Client: The target is L-ornithine N(alpha)-acyltransferase from Roseobacteraceae, possibly a single domain of it. The site is a mostly helical surface bordered by strands and loops, and the binder is a nanobody.

Target sequence: MLAVAPSFALRYARGADDLAAVQRLRYEVFAAELGAAGPGVCHVAQREADAFDPHASHLMLEDIAGERPHLAGVYRIMDRAQASAAGGFSSAAEFDLGPLIDSGRPLLELGRSCLRPAYRGGRAMHVLWAGLAAHIRTTGAEVLFGAASFAGTDPDALSAPLQMLMADHLAPVDLRTRAWGAGAVRVTPAGPGDRKAAMRATPPLIKAYLRIGGVVGQDAYVDRHFGTTDVCMILDVTTLPPQVAAQYGRRGDLGR

Starting nanobody: QVQLQESGGGLVQAGGSLRLSCATSTHINSDYVMAWFRQAPGKEREFVAVLLLFFGLTDYANSVKNRFTISRDNAKNTVYLQMNSLKPEDTAVYYCAALDLSEQDLLRLTPDNWGQGTQVTVSS

Modelled complex:
Amino acid sequence: MLAVAPSFALRYARGADDLAAVQRLRYEVFAAELGAAGPGVCHVAQREADAFDPHASHLMLEDIAGERPHLAGVYRIMDRAQASAAGGFSSAAEFDLGPLIDSGRPLLELGRSCLRPAYRGGRAMHVLWAGLAAHIRTTGAEVLFGAASFAGTDPDALSAPLQMLMADHLAPVDLRTRAWGAGAVRVTPAGPGDRKAAMRATPPLIKAYLRIGGVVGQDAYVDRHFGTTDVCMILDVTTLPPQVAAQYGRRGDLGR
Amino acid sequence: QVQLQESGGGLVQAGGSLRLSCATSTHINSDYVMAWFRQAPGKEREFVAVLLLFFGLTDYANSVKNRFTISRDNAKNTVYLQMNSLKPEDTAVYYCAALDLSEQDLLRLTPDNWGQGTQVTVSS
Repeated sequence: MLAVAPSFALRYARGADDLAAVQRLRYEVFAAELGAAGPGVCHVAQREADAFDPHASHLMLEDIAGERPHLAGVYRIMDRAQASAAGGFSSAAEFDLGPLIDSGRPLLELGRSCLRPAYRGGRAMHVLWAGLAAHIRTTGAEVLFGAASFAGTDPDALSAPLQMLMADHLAPVDLRTRAWGAGAVRVTPAGPGDRKAAMRATPPLIKAYLRIGGVVGQDAYVDRHFGTTDVCMILDVTTLPPQVAAQYGRRGDLGR
Repeated sequence: QVQLQESGGGLVQAGGSLRLSCATSTHINSDYVMAWFRQAPGKEREFVAVLLLFFGLTDYANSVKNRFTISRDNAKNTVYLQMNSLKPEDTAVYYCAALDLSEQDLLRLTPDNWGQGTQVTVSS
């Protein structure tokens, strides 16, 4: 029963075979399941890959309950040095990262996260987040960021959650990225008439970031290759509150 | 290595509530993952709840979601499991478990410390 028991191991990809497994899982999720297209998708090799992959760290979540490890999920992460070697951060294609770059702070770009369908809605995502926490602890990263996606390329259909994000969850100026380039769309900040509906329309990953204090950069980017409308999620881990009871239902004087 | 000691188990009627405590031998900080597991007679140990302190994230087994709450009191070096609306199928030995992320190679995220367990019995 995969909803129970610690049967997961998390490790970094090492060597060509691990990277191929990562790229094959990305293909199965992003291309085969979700319909992503573009130059990084190779249907013959059944891989989704880009030029950043050789420079990035790839977290591999493996289910080790059976006779052999089974790759359950992946997460790509890049720090400043890796980004420099790669010619920049991947999300710079969609967002002006100037405020983050100019801050001089230790950065960690997150992307290409995915789980096999059998592992969604259970413990697997929390194990990936625990691995991310360990990585941050080891490297001293302070600001996490990356593209986080709504399904679909029609920003008008997504106006309620996008406007809510700009109105209620916009990053402070010193961390505020902005969508740029051909796919950029302006999002006017406006409180939704029905905040509950706007939150229901917000993807689980974005909601998870918001819950722990994540904020968004300004505007959105339509990625026609992946079929998504992206926002830049930003999380400053140095401002996470001590966990005394704020998240556990203890209400008194500790609120949110 | 952190030492873990559970307490607060006992006999309770169905529909009742109980709070388990897990005392830790040292301060638990943001580098810890804390969890509760349970084992009913003749069954495998199963996951109940997890607290990832670094991000303040919690999760629960589907069978206990909305009835159980994991929390901690940092000042008392204690992790809690508040169990409400208890059912006979919640009868088990409950174990506290810990993983110290600061002492792990990133290669393993399996609890490496367990308490002795505390019995919870829910009568119908």

Consultant: All structures and outcomes here are computed predictions, unverified by measurement. Numbering runs sequentially along each chain, without an antibody scheme.

Client: Are the binder mutations Val33Tyr, Phe55Ile and Asp59Arg likely to reinforce the interaction?

Consultant: No, they likely undermine it severely. In the starting binder, Phe55 in CDR2 sits among target Trp129, Leu132, Ala133, Ile212, Leu235 and Leu240. Asp59 meets target His126, and Val33 in CDR1 grazes target Ala130. The variant has no reliable pose. Isoleucine may fill that hydrophobic patch poorly, but the three effects cannot be separated.

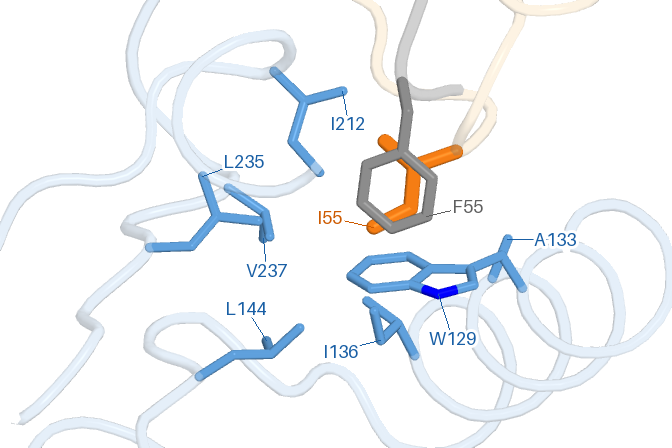
Phe55Ile near target Trp129, Ala133 and Ile212, with the old side chain gray, the new one orange and target residues blue. Each close-up shows one of several predicted models, with close polar atoms joined by dashes; the text follows the consensus of the predictions, so the two can differ.

Client: Which direction does binding move with Phe54Leu?

Consultant: Downward, by prediction. This CDR2 ring rests against target Ala133, Ile136, Val237 and Leu240, and with leucine the binder cannot be placed confidently. The smaller side chain may cover too little surface in this setting.

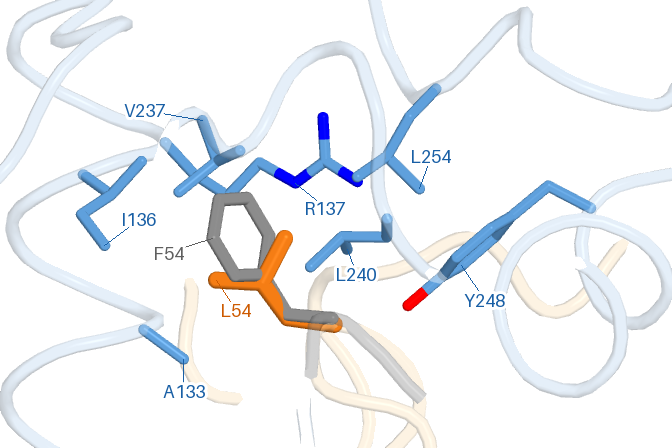
Phe54Leu beside target Ala133, Ile136, Val237 and Leu240.

Client: What happens to affinity with Phe54Val and Thr110Phe?

Consultant: Predicted affinity falls sharply, and no dependable pose emerges. Valine shortens the hydrophobic reach of position 54, while phenylalanine adds bulk in CDR3 where Thr110 only brushes target Phe8. Either could contribute.

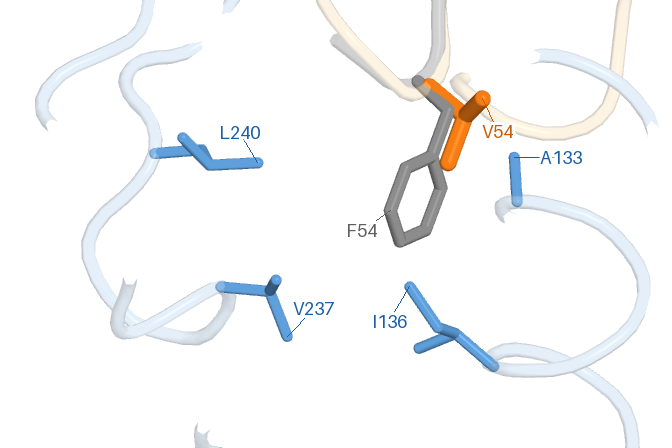
Phe54Val overlaid on the earlier pose, near target Ala133, Ile136 and Val237.

Client: Which binds more tightly, the Arg108Ser variant or the current lead?

Consultant: The current lead, still the starting design, is predicted to. Arg108 in CDR3 has no stable target contact and the variant's placement is uncertain, so the contacts do not explain the loss.

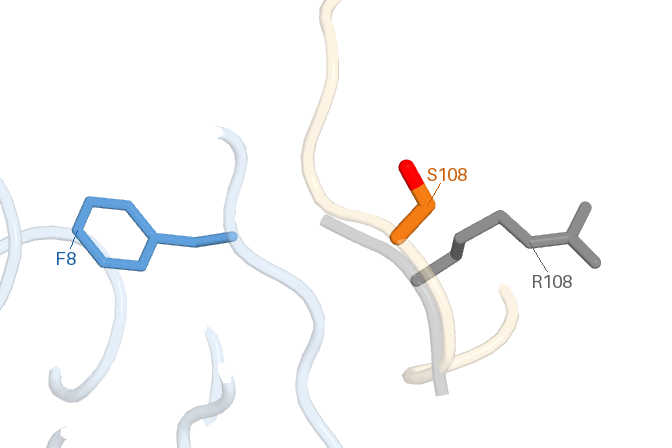
Arg108Ser with target Phe8.

Client: Are Leu57Met and Pro111Phe bad news for binding?

Consultant: No, good news: predicted binding rises, and this becomes the current lead. In CDR2, Leu57 touches target Trp129 and Ile212, whereas methionine keeps only Trp129. In CDR3, Phe111 just reaches target Arg123, where proline has no steady partner. The pose shifts, and binder Leu109 loses target Val127. These contacts offer no clear reason for the gain.

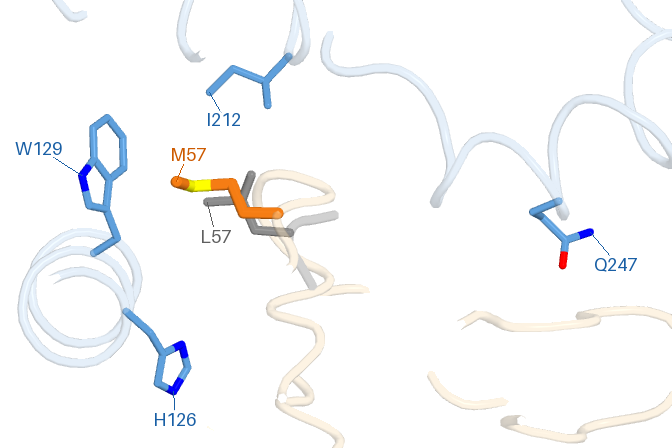
Leu57Met near target His126, Trp129 and Ile212.

Client: For Asp59Glu, Ser102Gly and Leu107Phe, what is the direction of any change?

Consultant: Essentially no change is predicted, so the lead stays. Glu59 preserves the charge and the contact with target His126, and Gly102 in CDR3 skims target Arg137 as serine does. Leu107, also in CDR3, grazes target Ala9 and Leu10, while phenylalanine leans on target Arg11 in a shifted pose, with no evident net benefit.

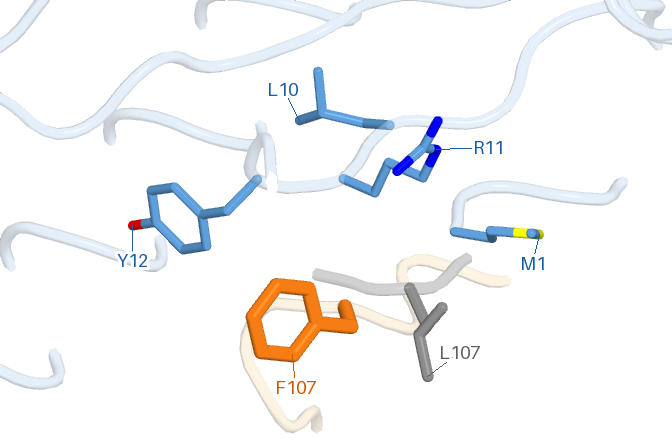
Leu107Phe beside target Leu10, Arg11 and Tyr12.

Client: Are Ser102Ala, Leu106Val and Leu107Glu likely to reinforce the interaction?

Consultant: Yes, likely so, and all three carry forward. As the pose shifts, Val106 retains leucine's contacts with target Tyr12 and Gly131 and adds Leu10, Ala134 and His135. Glu107 replaces a glancing contact: it lies against target Arg11 and Tyr12, hydrogen-bonds to the Tyr12 backbone and forms a salt bridge with Arg14. Ala102 still only skims target Arg137. Closer fit and charge pairing plausibly help, though no mutation is isolated.

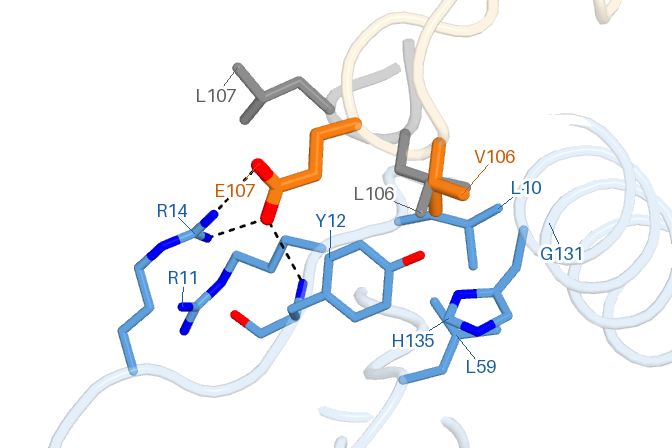
Leu106Val and Leu107Glu among target Arg11, Tyr12, Arg14 and His135.

Client: Which way does binding move with Leu53Phe, Gly56Ala and Val106Arg?

Consultant: Steeply downward, in the prediction. Arg106 trades valine's snug seat for a hydrogen bond to target Thr138, and neighbouring Glu107 loses its hold on target Arg11 and Tyr12. In CDR2, position 53 stays out of contact and Ala56 gains a faint touch on target Tyr248. The shifted pose adds some contacts elsewhere, but a long, charged side chain probably suits valine's niche badly.

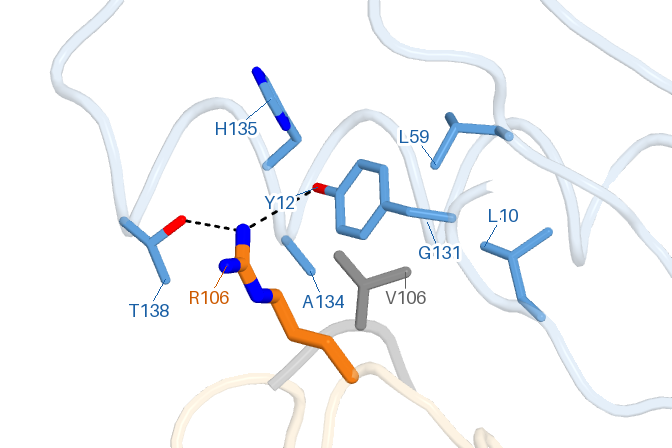
Val106Arg near target Tyr12, His135 and Thr138.

Client: What happens to affinity when Leu52Met and Ala102Arg are introduced?

Consultant: Computed affinity falls. Leu52 in CDR2 contacts target His126, Trp129 and Ala130, and methionine loses His126 as the pose shifts. Arg102 remains at the fringe of target Arg137, bringing like charges together. Poorer packing or repulsion could be responsible.

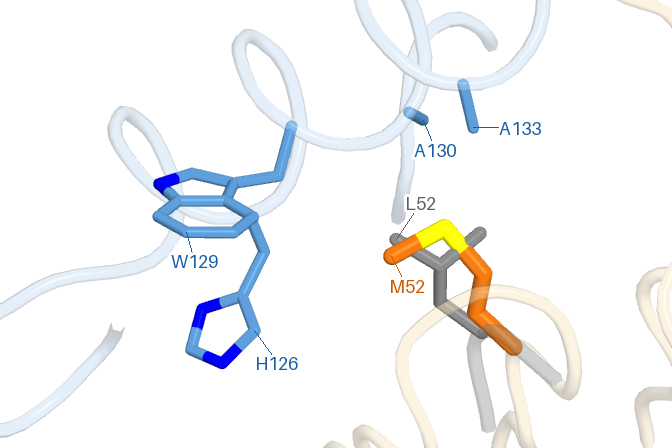
Leu52Met beside target His126, Trp129 and Ala130.

Client: Compare the Phe54Leu, Gln104Ser and Arg108Asn variant with the current lead: which binds more tightly?

Consultant: The variant is predicted to, and it takes over as lead. Leu54 keeps target Ala133 and Ile136 but drops Val237. In CDR3, Ser104 newly brushes target Ala134 and Thr138, while position 108 remains unengaged. The pose shifts, with binder Leu101 replacing Asp31 in packing against target Arg137, and Val106 losing target Leu10. Phe54Leu alone hurts the starting design, so either its effect depends on context or its companions outweigh it.

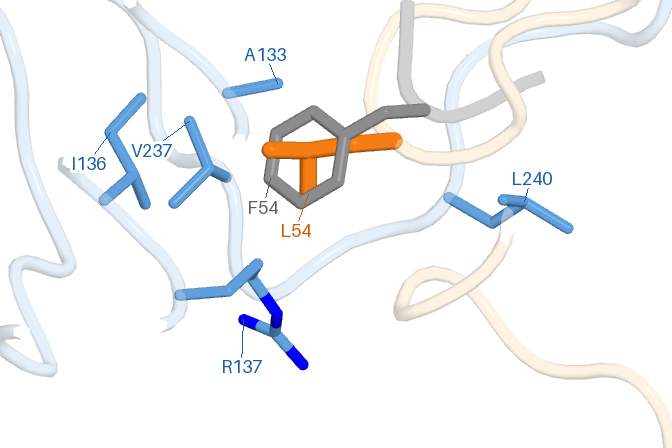
Phe54Leu with target Ala133, Ile136, Arg137 and Val237.

Client: Do Ser30Trp, Met57Leu and Leu101Trp spell trouble?

Consultant: Yes, predicted binding suffers badly. In the lead, Ser30 in CDR1 hydrogen-bonds to target Arg137, Met57 meets target His126 and Trp129, and Leu101 in CDR3 covers target Ala133, Ala134 and Arg137. The variant docks differently: Trp30 lands on target His126, Leu57 on target Val237 through Leu240, and Trp101 on target Ile212, Pro241 and Val244. The bulky tryptophans may not fit the previous arrangement.

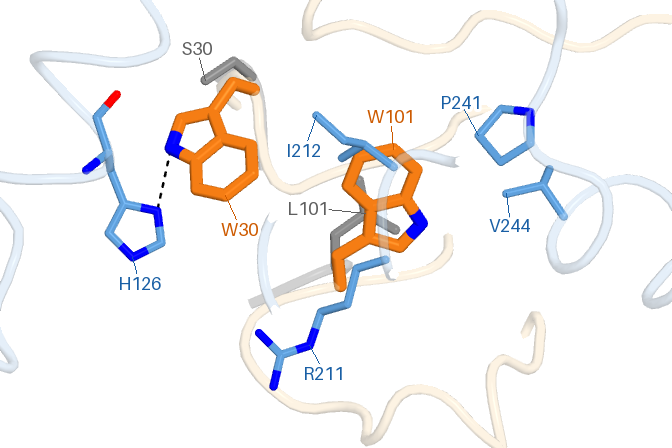
Leu101Trp and Ser30Trp near target His126, Ile212 and Val244, with the old binder overlaid on the new pose.

Client: For Gly56Leu, what is the direction of any change?

Consultant: Upward: modelled binding improves, and the mutation is kept. Gly56 in CDR2 scarcely reaches target Pro241 and Val244, whereas leucine settles against target Ile212 and Val244. Burying that nonpolar surface likely explains the gain, even though the pose shifts and binder Leu109 loses its packing against target Leu2.

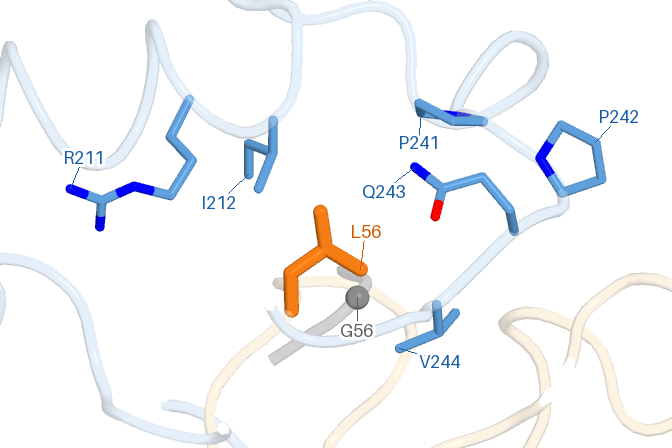
Gly56Leu among target Ile212, Pro241 and Val244.

Client: Is Thr58Ser likely to reinforce the interaction?

Consultant: No, it likely leaves it as is, and the lead keeps threonine. Thr58 in CDR2 hydrogen-bonds through its backbone to target His126, and also bonds to the backbone of target Gly249. Serine has no lasting contact, while binder Met57 gains target Met125. Those bonds may be dispensable, or their loss offset.

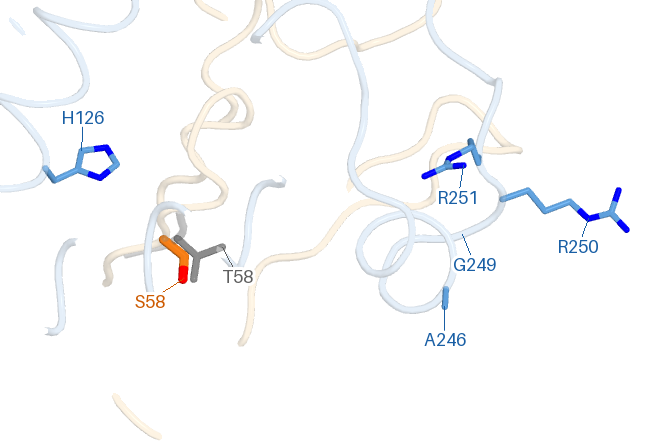
Thr58Ser near target His126 and Gly249.

Client: Which direction does binding move with Leu101Arg, Leu109Val and Phe111Asn?

Consultant: Far downward, by prediction, with no trustworthy pose. All three sit in CDR3. Leu101 lies against target Ala133, Ala134 and Arg137, where arginine could be repelled. Leu109 touches target Met1 and Ala130 and forms backbone hydrogen bonds with target Met1 and Leu2, while Phe111 covers target Met1 and Val4. Shorter or polar replacements may weaken that hydrophobic grip, but their separate effects are unknown.

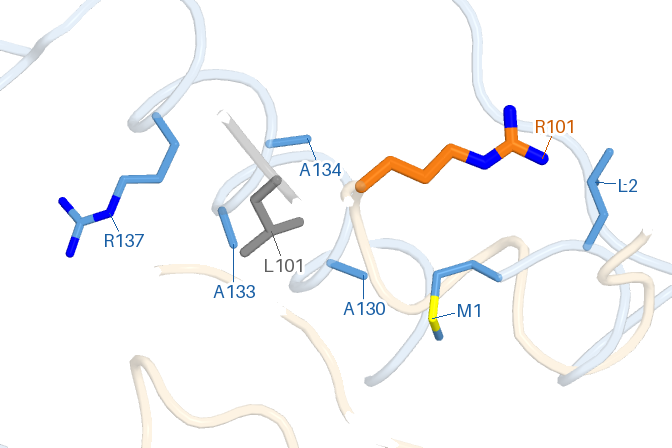
Leu101Arg overlaid on the earlier pose, near target Ala133, Ala134 and Arg137.

Client: Which design is best overall?

Consultant: The lead carrying Phe54Leu, Gly56Leu, Leu57Met, Ser102Ala, Gln104Ser, Leu106Val, Leu107Glu, Arg108Asn and Pro111Phe. It is predicted to bind far better than the start, with a confidently modelled interface.

Its sequence: QVQLQESGGGLVQAGGSLRLSCATSTHINSDYVMAWFRQAPGKEREFVAVLLLLFLMTDYANSVKNRFTISRDNAKNTVYLQMNSLKPEDTAVYYCAALDLAESDVENLTFDNWGQGTQVTVSS

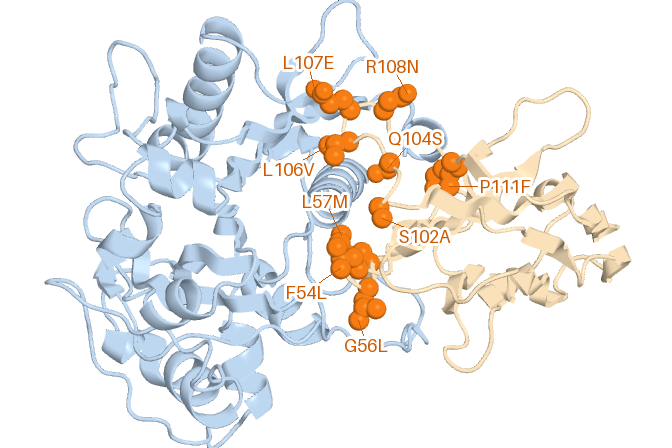
The whole final complex, with the target pale blue, the binder pale orange and side chains that differ from the start as orange spheres.

Client: What does this target want from a binder?

Consultant: The predictions favor a hydrophobic CDR2, with Leu52, Leu54, aromatic Phe55 and Met57 covering the target helix around Trp129 and Ala133, and Leu56 reaching target Ile212 and Val244. Leu56 is the only gain shown by a lone mutation. In CDR3, they favor moderate nonpolar side chains at 101 and 109, compact valine at 106, and phenylalanine at 111 against the target's N-terminus. Around this core, acidic binder residues pair with target arginines: Asp31 with Arg137, Asp59 with Arg123, and Glu107 with Arg14.

They disfavor variants with arginine at binder positions 59, 101, 102 or 106, tryptophan at 30 and 101, or beta-branched residues at 54 or 55, although each of those warnings comes from combined mutations.